# Fitting a minibinder to a cupin surface

The surface covered in this design is a patch of β-strands and neighboring loops on a cupin domain-containing protein from Pseudonocardiaceae. The binder is a 91-residue miniprotein. All structures and changes in binding described here come from calculation, not experiment.

Target sequence: MPGTRPGRHHPPVGFAVMRKLISAPLVQQAESRGLLKLEGGITWERLTPCDVPGVDFLKITYDVGGASCADGLRQTHNGHEFGYLLSGRLCVTVGFDTTEIGPGDSIYFDSSTPHRLYNPGNEPAVGIWMVHAPFAE

Starting binder: MKRRRRIRIEIEETEGRAPITVIAPGSEVEPSFLSLFILRQLLISLNANPTEETLERIYRAVKRILEEGEGSATIEDDDVEVTIEFIRRKV

This is the structural model for those sequences.
Amino acid sequence: MPGTRPGRHHPPVGFAVMRKLISAPLVQQAESRGLLKLEGGITWERLTPCDVPGVDFLKITYDVGGASCADGLRQTHNGHEFGYLLSGRLCVTVGFDTTEIGPGDSIYFDSSTPHRLYNPGNEPAVGIWMVHAPFAE
Amino acid sequence: MKRRRRIRIEIEETEGRAPITVIAPGSEVEPSFLSLFILRQLLISLNANPTEETLERIYRAVKRILEEGEGSATIEDDDVEVTIEFIRRKV
């Protein structure tokens, strides 16, 4: 669909991208940030104030028993994930390795390795995550 | 034989408000910050596991329809069928 249709006044794609880069706020206020609540007891907040290709900077909250995917399943996708836990506990399975992380711990894994995370504790698990998954060139 | 997951994505615009993306069953995402990774996690939460190629096609279609403010698409693979529609809501 061309971007010249009436009823919606879109700037050209190039202009829109440049405008976001130029006008992106230095500070994203927490109260202005949208939330995404996923099935499985996870809430995401995108901390990137503008679209940065291939990068997600996230605050992720795992409710008690919350999980990144259904029990018995594993995720696999392109990219690299870095996490830092602020509070609570997370059980992390990457490949055949399972470990538990707590506040102050950091983690890295290649997302192409099957993985699953869940909150085995009795309080929310809150962490900061950076995901780098560029589109193929 | 397993049936493909059918997922509906509605990009809704209400007068005086920014468009939102609604992924059944009822998740809402600010469309300017939807990323490929976030889209993947939404689909996984709905028990869908599209190929990376299919995921990229879905993402590009969502972004295109959002930017154009109109249109629809159907994208599928062996695991999932995703329909995407722009919907303008009246005040």

Each variant is made from, and compared with, the current lead, which is initially the starting binder. Edits always refer to the binder.

## Helix 1 and its approach

Variant 1 combines F37N, I38D and I44P, and is predicted to bind worse. Neither it nor the starting binder docks reliably, so contacts offer no explanation. Removing three hydrophobic side chains and putting proline into helix 1 may destabilize the binder itself.

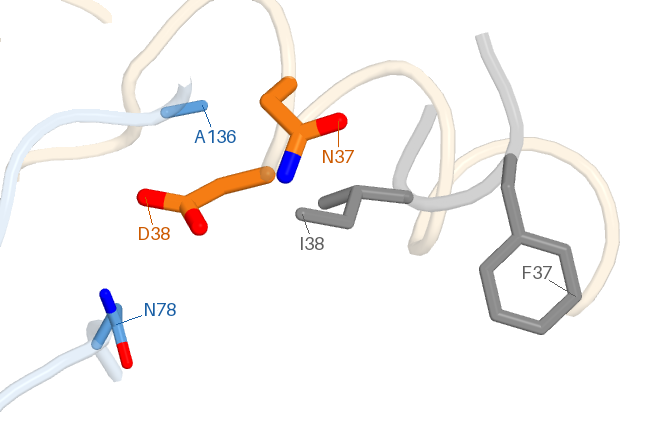
F37N and I38D near target N78 and A136, with the old binder laid onto the new pose; old side chains are gray, new ones orange and target residues blue. Only one of the repeated predictions is pictured each time, with dashes for its possible hydrogen bonds; only those that persist from model to model count as bonds in the text.

Variant 2, with S27R, S32T and I44F, is favored by the calculation and becomes the current lead. A well-defined complex appears. Binder R27 forms a salt bridge with target E39, T32 makes a backbone hydrogen bond to target R46, and F44 rests against target C69 and Q75. Any of the three could be responsible.

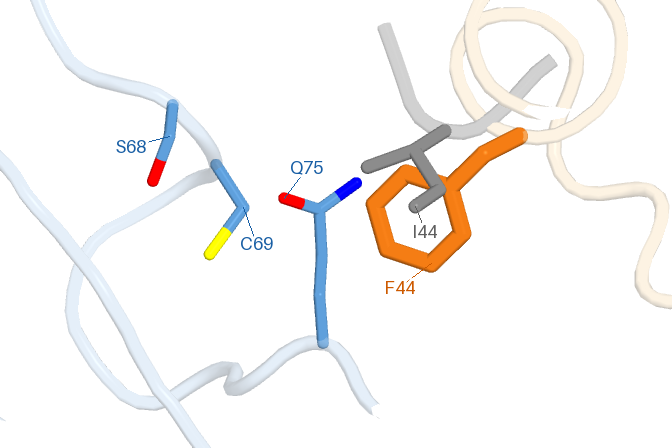
I44F with target S68, C69 and Q75.

With S35T, L36W and K63R in variant 3, predicted binding is reduced. In the lead, binder S35 hydrogen-bonds to target D56, binder L36 lies against target F135, and K63 pairs with target D51. The variant has no dependable pose. Added bulk may crowd the interface, though the edits cannot be separated.

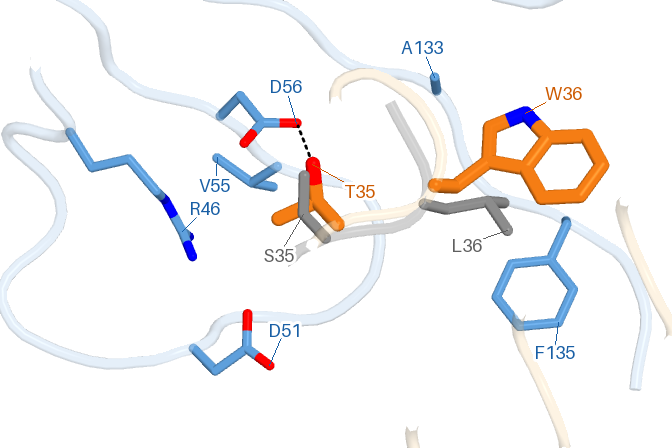
S35T and L36W with target R46, D51, D56 and F135.

Variant 4 carries R40V alone and is predicted to bind much worse. Binder R40 lies against target H77, and with valine the complex no longer settles into a clear arrangement. A short, branched, uncharged side chain probably cannot replace arginine against that ring.

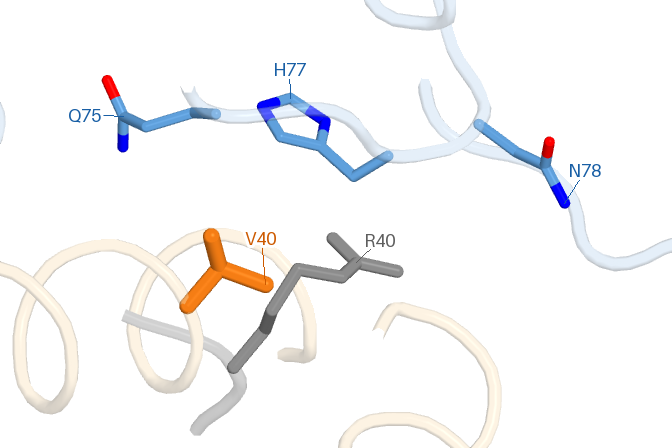
R40V with target Q75, H77 and N78.

## The loop at the strand edge

F33N, in variant 5, leaves predicted binding essentially unchanged and is not kept. The phenylalanine contacts target L36, W44, E45 and R46, whereas asparagine only grazes target G34, L35, L36 and R46. Binder Y59 also loses its hydrogen bond to target D51. In this pose, neither the ring nor that bond seems essential.

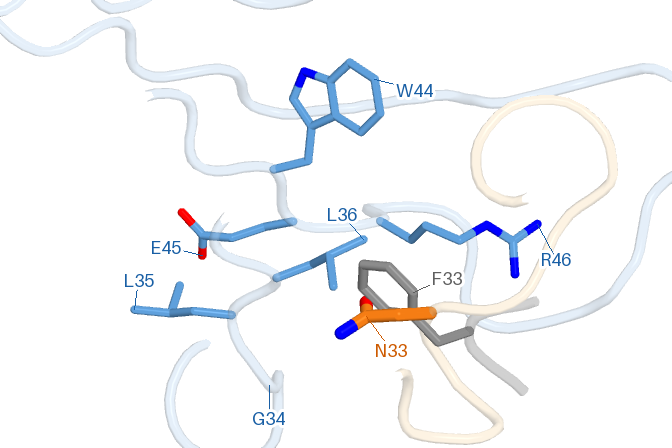
F33N with target G34, L35, L36, W44, E45 and R46.

Variant 6, P31A, is predicted to bind far better and takes over as lead. Proline makes no lasting contact, but alanine sits against target L36. The binder shifts, and T32 exchanges its bond to target R46 for two with the backbone of target L35, one of them backbone to backbone. Binder F33 moves from target L36 and W44 toward L58. Removing the proline ring probably frees the chain to pair with the target strand.

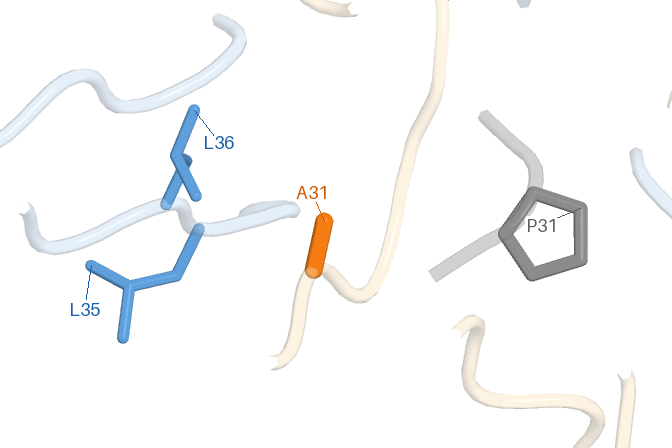
P31A with target L35 and L36, the old binder laid onto the new pose.

## The two helices

Variant 7 brings together L42W, E52R and R60I, and is strongly disfavored by the calculation. In the lead, binder L42 touches target L36, E52 brushes target N78, and R60 hydrogen-bonds to the backbone of target A136. No reliable pose survives. Tryptophan's bulk, the reversed charge or isoleucine's inability to make that bond could each contribute.

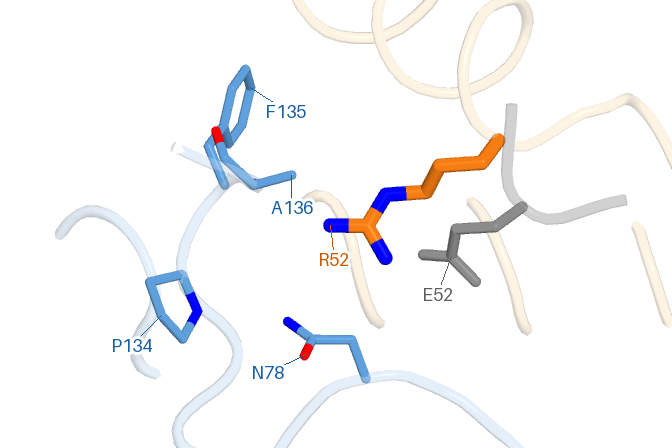
E52R with target N78, P134, F135 and A136.

The single edit E56I improves predicted binding, making variant 8 the lead. Glutamate hardly reaches target F135, while isoleucine packs against it. A nonpolar side chain likely suits this aromatic surface better than a carboxylate, which is costly to strip of water.

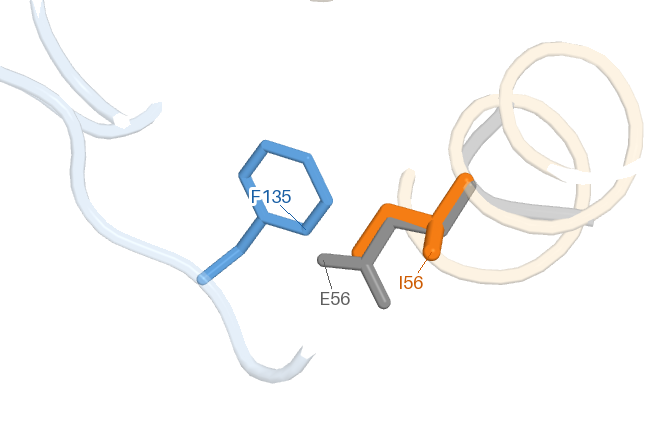
E56I with target F135.

Variant 9, with E28R, F37H and L42Q, is predicted to bind better, and all three edits carry forward. Binder H37 keeps the phenylalanine's contacts with target W44, H77 and V131 but drops those with D56, L58 and E81. A smaller, polar ring may sit more comfortably near those two acids. Binder Q42 still touches target L36, and position 28 has no steady contact before or after. Binder Y59 regains its bond to target D51, while F33 leaves target L58. No single edit can be credited.

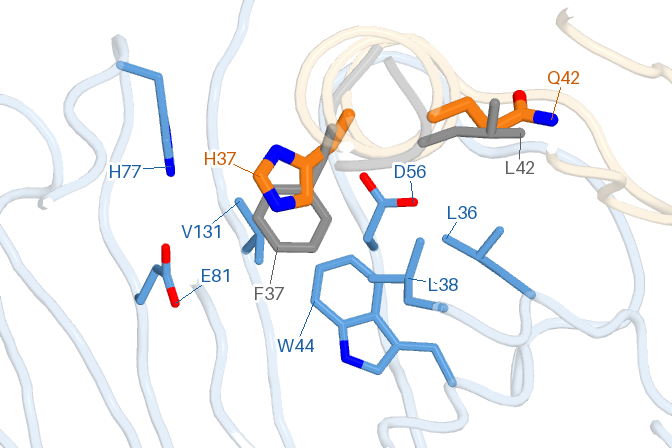
F37H and L42Q with target L36, W44, D56, H77, E81 and V131.

Predicted binding falls sharply with R40M, Q41S and R60P in variant 10. Binder position 40 moves from target H77 to N78 and F135. Binder Q41 lies on target W44 and hydrogen-bonds to Q75; serine keeps a backbone bond to Q75 but trades W44 for H77. Proline, a poor helix residue, gives up R60's contacts with target A136 and E137. The binder shifts, gaining contacts along target L36 to L38 while pulling H37 off target H77 and F44 off target C69 and Q75. The gains apparently do not cover the losses.

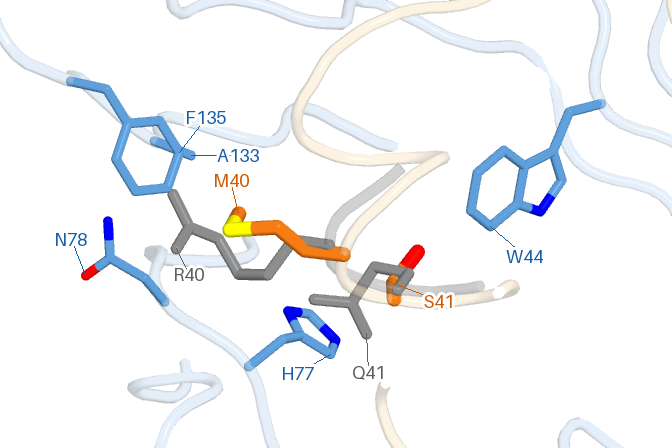
Q41S and R40M with target W44, H77, N78 and F135, the old binder laid onto the new pose.

Variant 11, Y59W, is predicted to bind much worse. Tyrosine packs against target F135 and hydrogen-bonds to target D51, whereas tryptophan packs against and bonds to target E137. Since variant 5 tolerates losing the D51 bond, the lost F135 contact or a poor fit of the larger ring is the likelier cause.

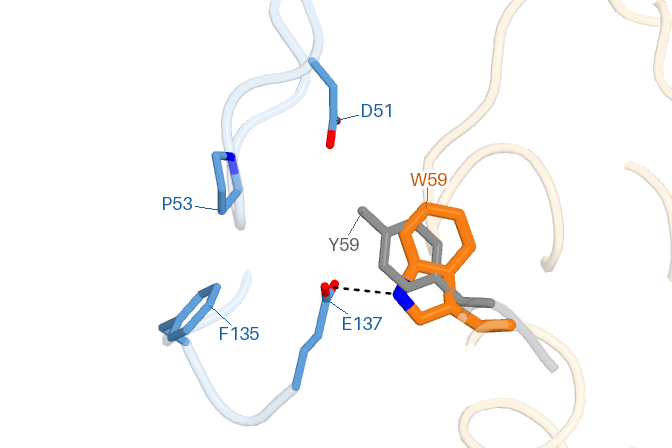
Y59W with target D51, P53, F135 and E137.

## Across the strands and flanking loops

The calculation strongly disfavors V29L, S35R and F44L in variant 12. In the lead, binder V29 skims target L36 to L38, S35 bonds to target D56, and F44 covers target C69 and Q75. The variant fails to dock convincingly. Arginine could in principle pair with aspartate, but may be too long for serine's place, and leucine lacks phenylalanine's flat face.

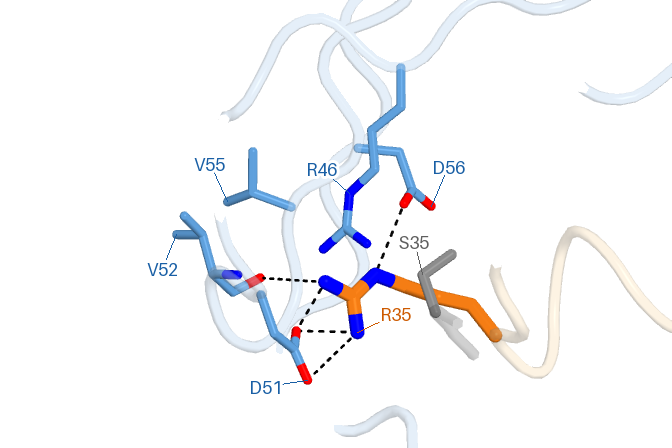
S35R with target R46, D51, V52, V55 and D56.

Variant 13, with A31I, F44T and K63R, is also predicted to bind far worse. Binder I31 makes less contact with target L36 than alanine does, and T44 loses hold of target C69 and Q75. Binder K63, by now salt-bridged to target E137, gives way to an arginine that only brushes target D51, P53 and E137. The pose shifts: binder Q41 reaches target L38, but T32 loses its backbone pairing with target L35. Bulk at position 31 may push the chains apart, although the edits are not isolated.

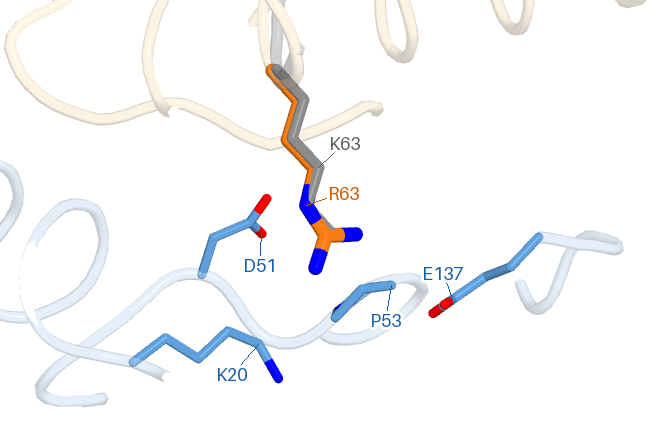
K63R with target K20, D51, P53 and E137, the old binder laid onto the new pose.

T32N, L34R and I38F greatly reduce predicted binding in variant 14. In the lead, binder T32 bonds to the backbone of target L35, L34 lightly touches target R46 and D51, and I38 fits against target L36 and W44. The variant has no trustworthy pose. Disturbed backbone pairing, repulsion from target R46 and crowding at target W44 are all possible causes.

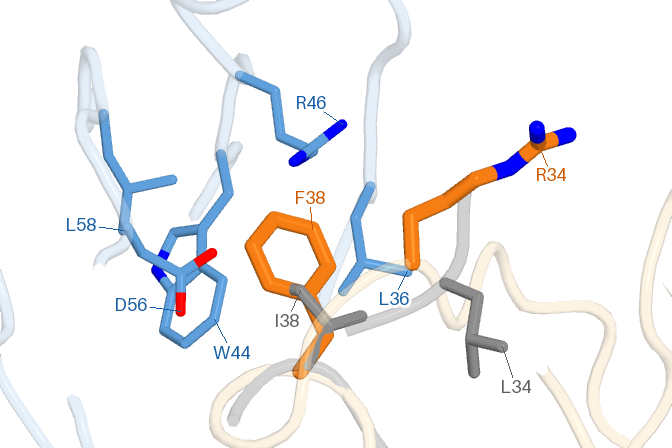
I38F and L34R with target L36, W44, R46, D56 and L58.

Variant 15, carrying I38V, L66R and V80I, is predicted to bind better and becomes the lead. Binder V38 retains target W44 but releases target L36, and positions 66 and 80 make no steady target contact in either form. Binder F33 returns to target L58, while Y59 loses its bond to target D51. These contacts do not clearly explain the gain.

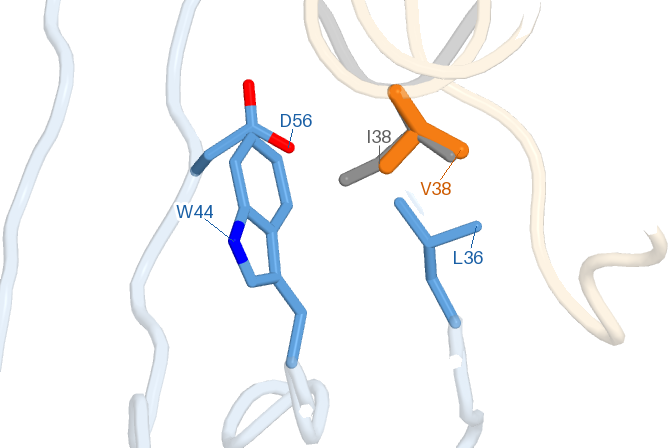
I38V with target L36, W44 and D56.

Variant 16, with F33P, L34K and H37D, is heavily disfavored by the calculation. In the lead, binder F33 contacts target G34, L35, R46 and L58, L34 grazes target D51, and H37 meets target W44, H77 and V131. No well-defined complex remains. Proline may distort the loop, and aspartate would put negative charge near target D56 and E81.

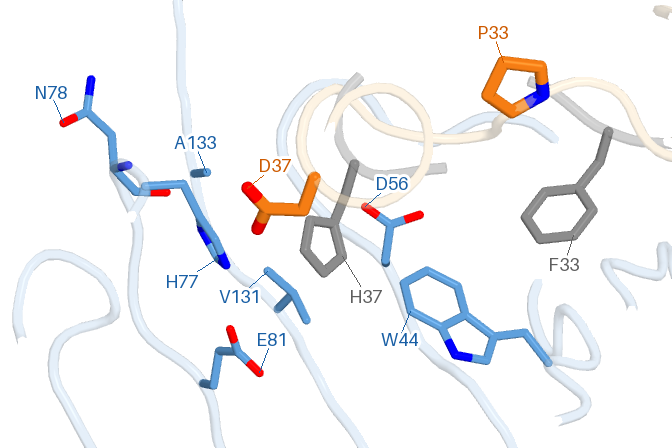
F33P and H37D with target W44, D56, H77, E81 and V131, the variant laid onto the earlier design's pose.

## The interface as a whole

Variant 15 is the best design overall. It has a confidently modelled interface and is predicted to bind far better than the starting binder. It retains S27R, E28R, P31A, S32T, F37H, I38V, L42Q, I44F, E56I, L66R and V80I.

Final binder: MKRRRRIRIEIEETEGRAPITVIAPGRRVEATFLSLHVLRQQLFSLNANPTEETLIRIYRAVKRIREEGEGSATIEDDDIEVTIEFIRRKV

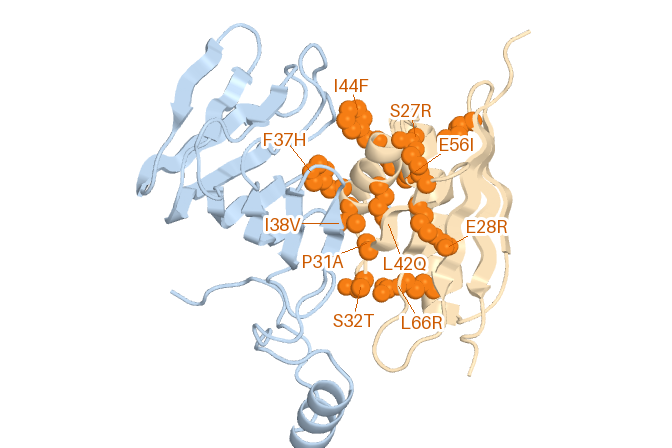
The final complex, with the target pale blue, the binder pale orange and side chains that differ from the start as orange spheres.

The predictions favor a binder that follows the target's strand edge, with a small alanine at position 31 against target L36 and T32 bonded to the backbone of target L35. On helix 1, they favor R40 against target H77. On helix 2, they favor nonpolar I56 and aromatic Y59 against target F135. Single edits support the choices at 31, 40, 56 and 59.

Other preferences rest on combined edits and are less certain. These are a small hydrogen-bonding S35 for target D56, H37, V38 and Q41 around target W44, and an aromatic F44 over target C69 and Q75. Binder L36 adds nonpolar contact with target F135, while basic R60 and K63 meet the target's end at A136 and E137.

The calculations argue against proline at 31, valine at 40, glutamate at 56 and tryptophan at 59. More tentatively, they discourage extra bulk at 31, 35, 36 and 38, acidic side chains at 37 and 38, proline within the helices, and loss of the ring at 44.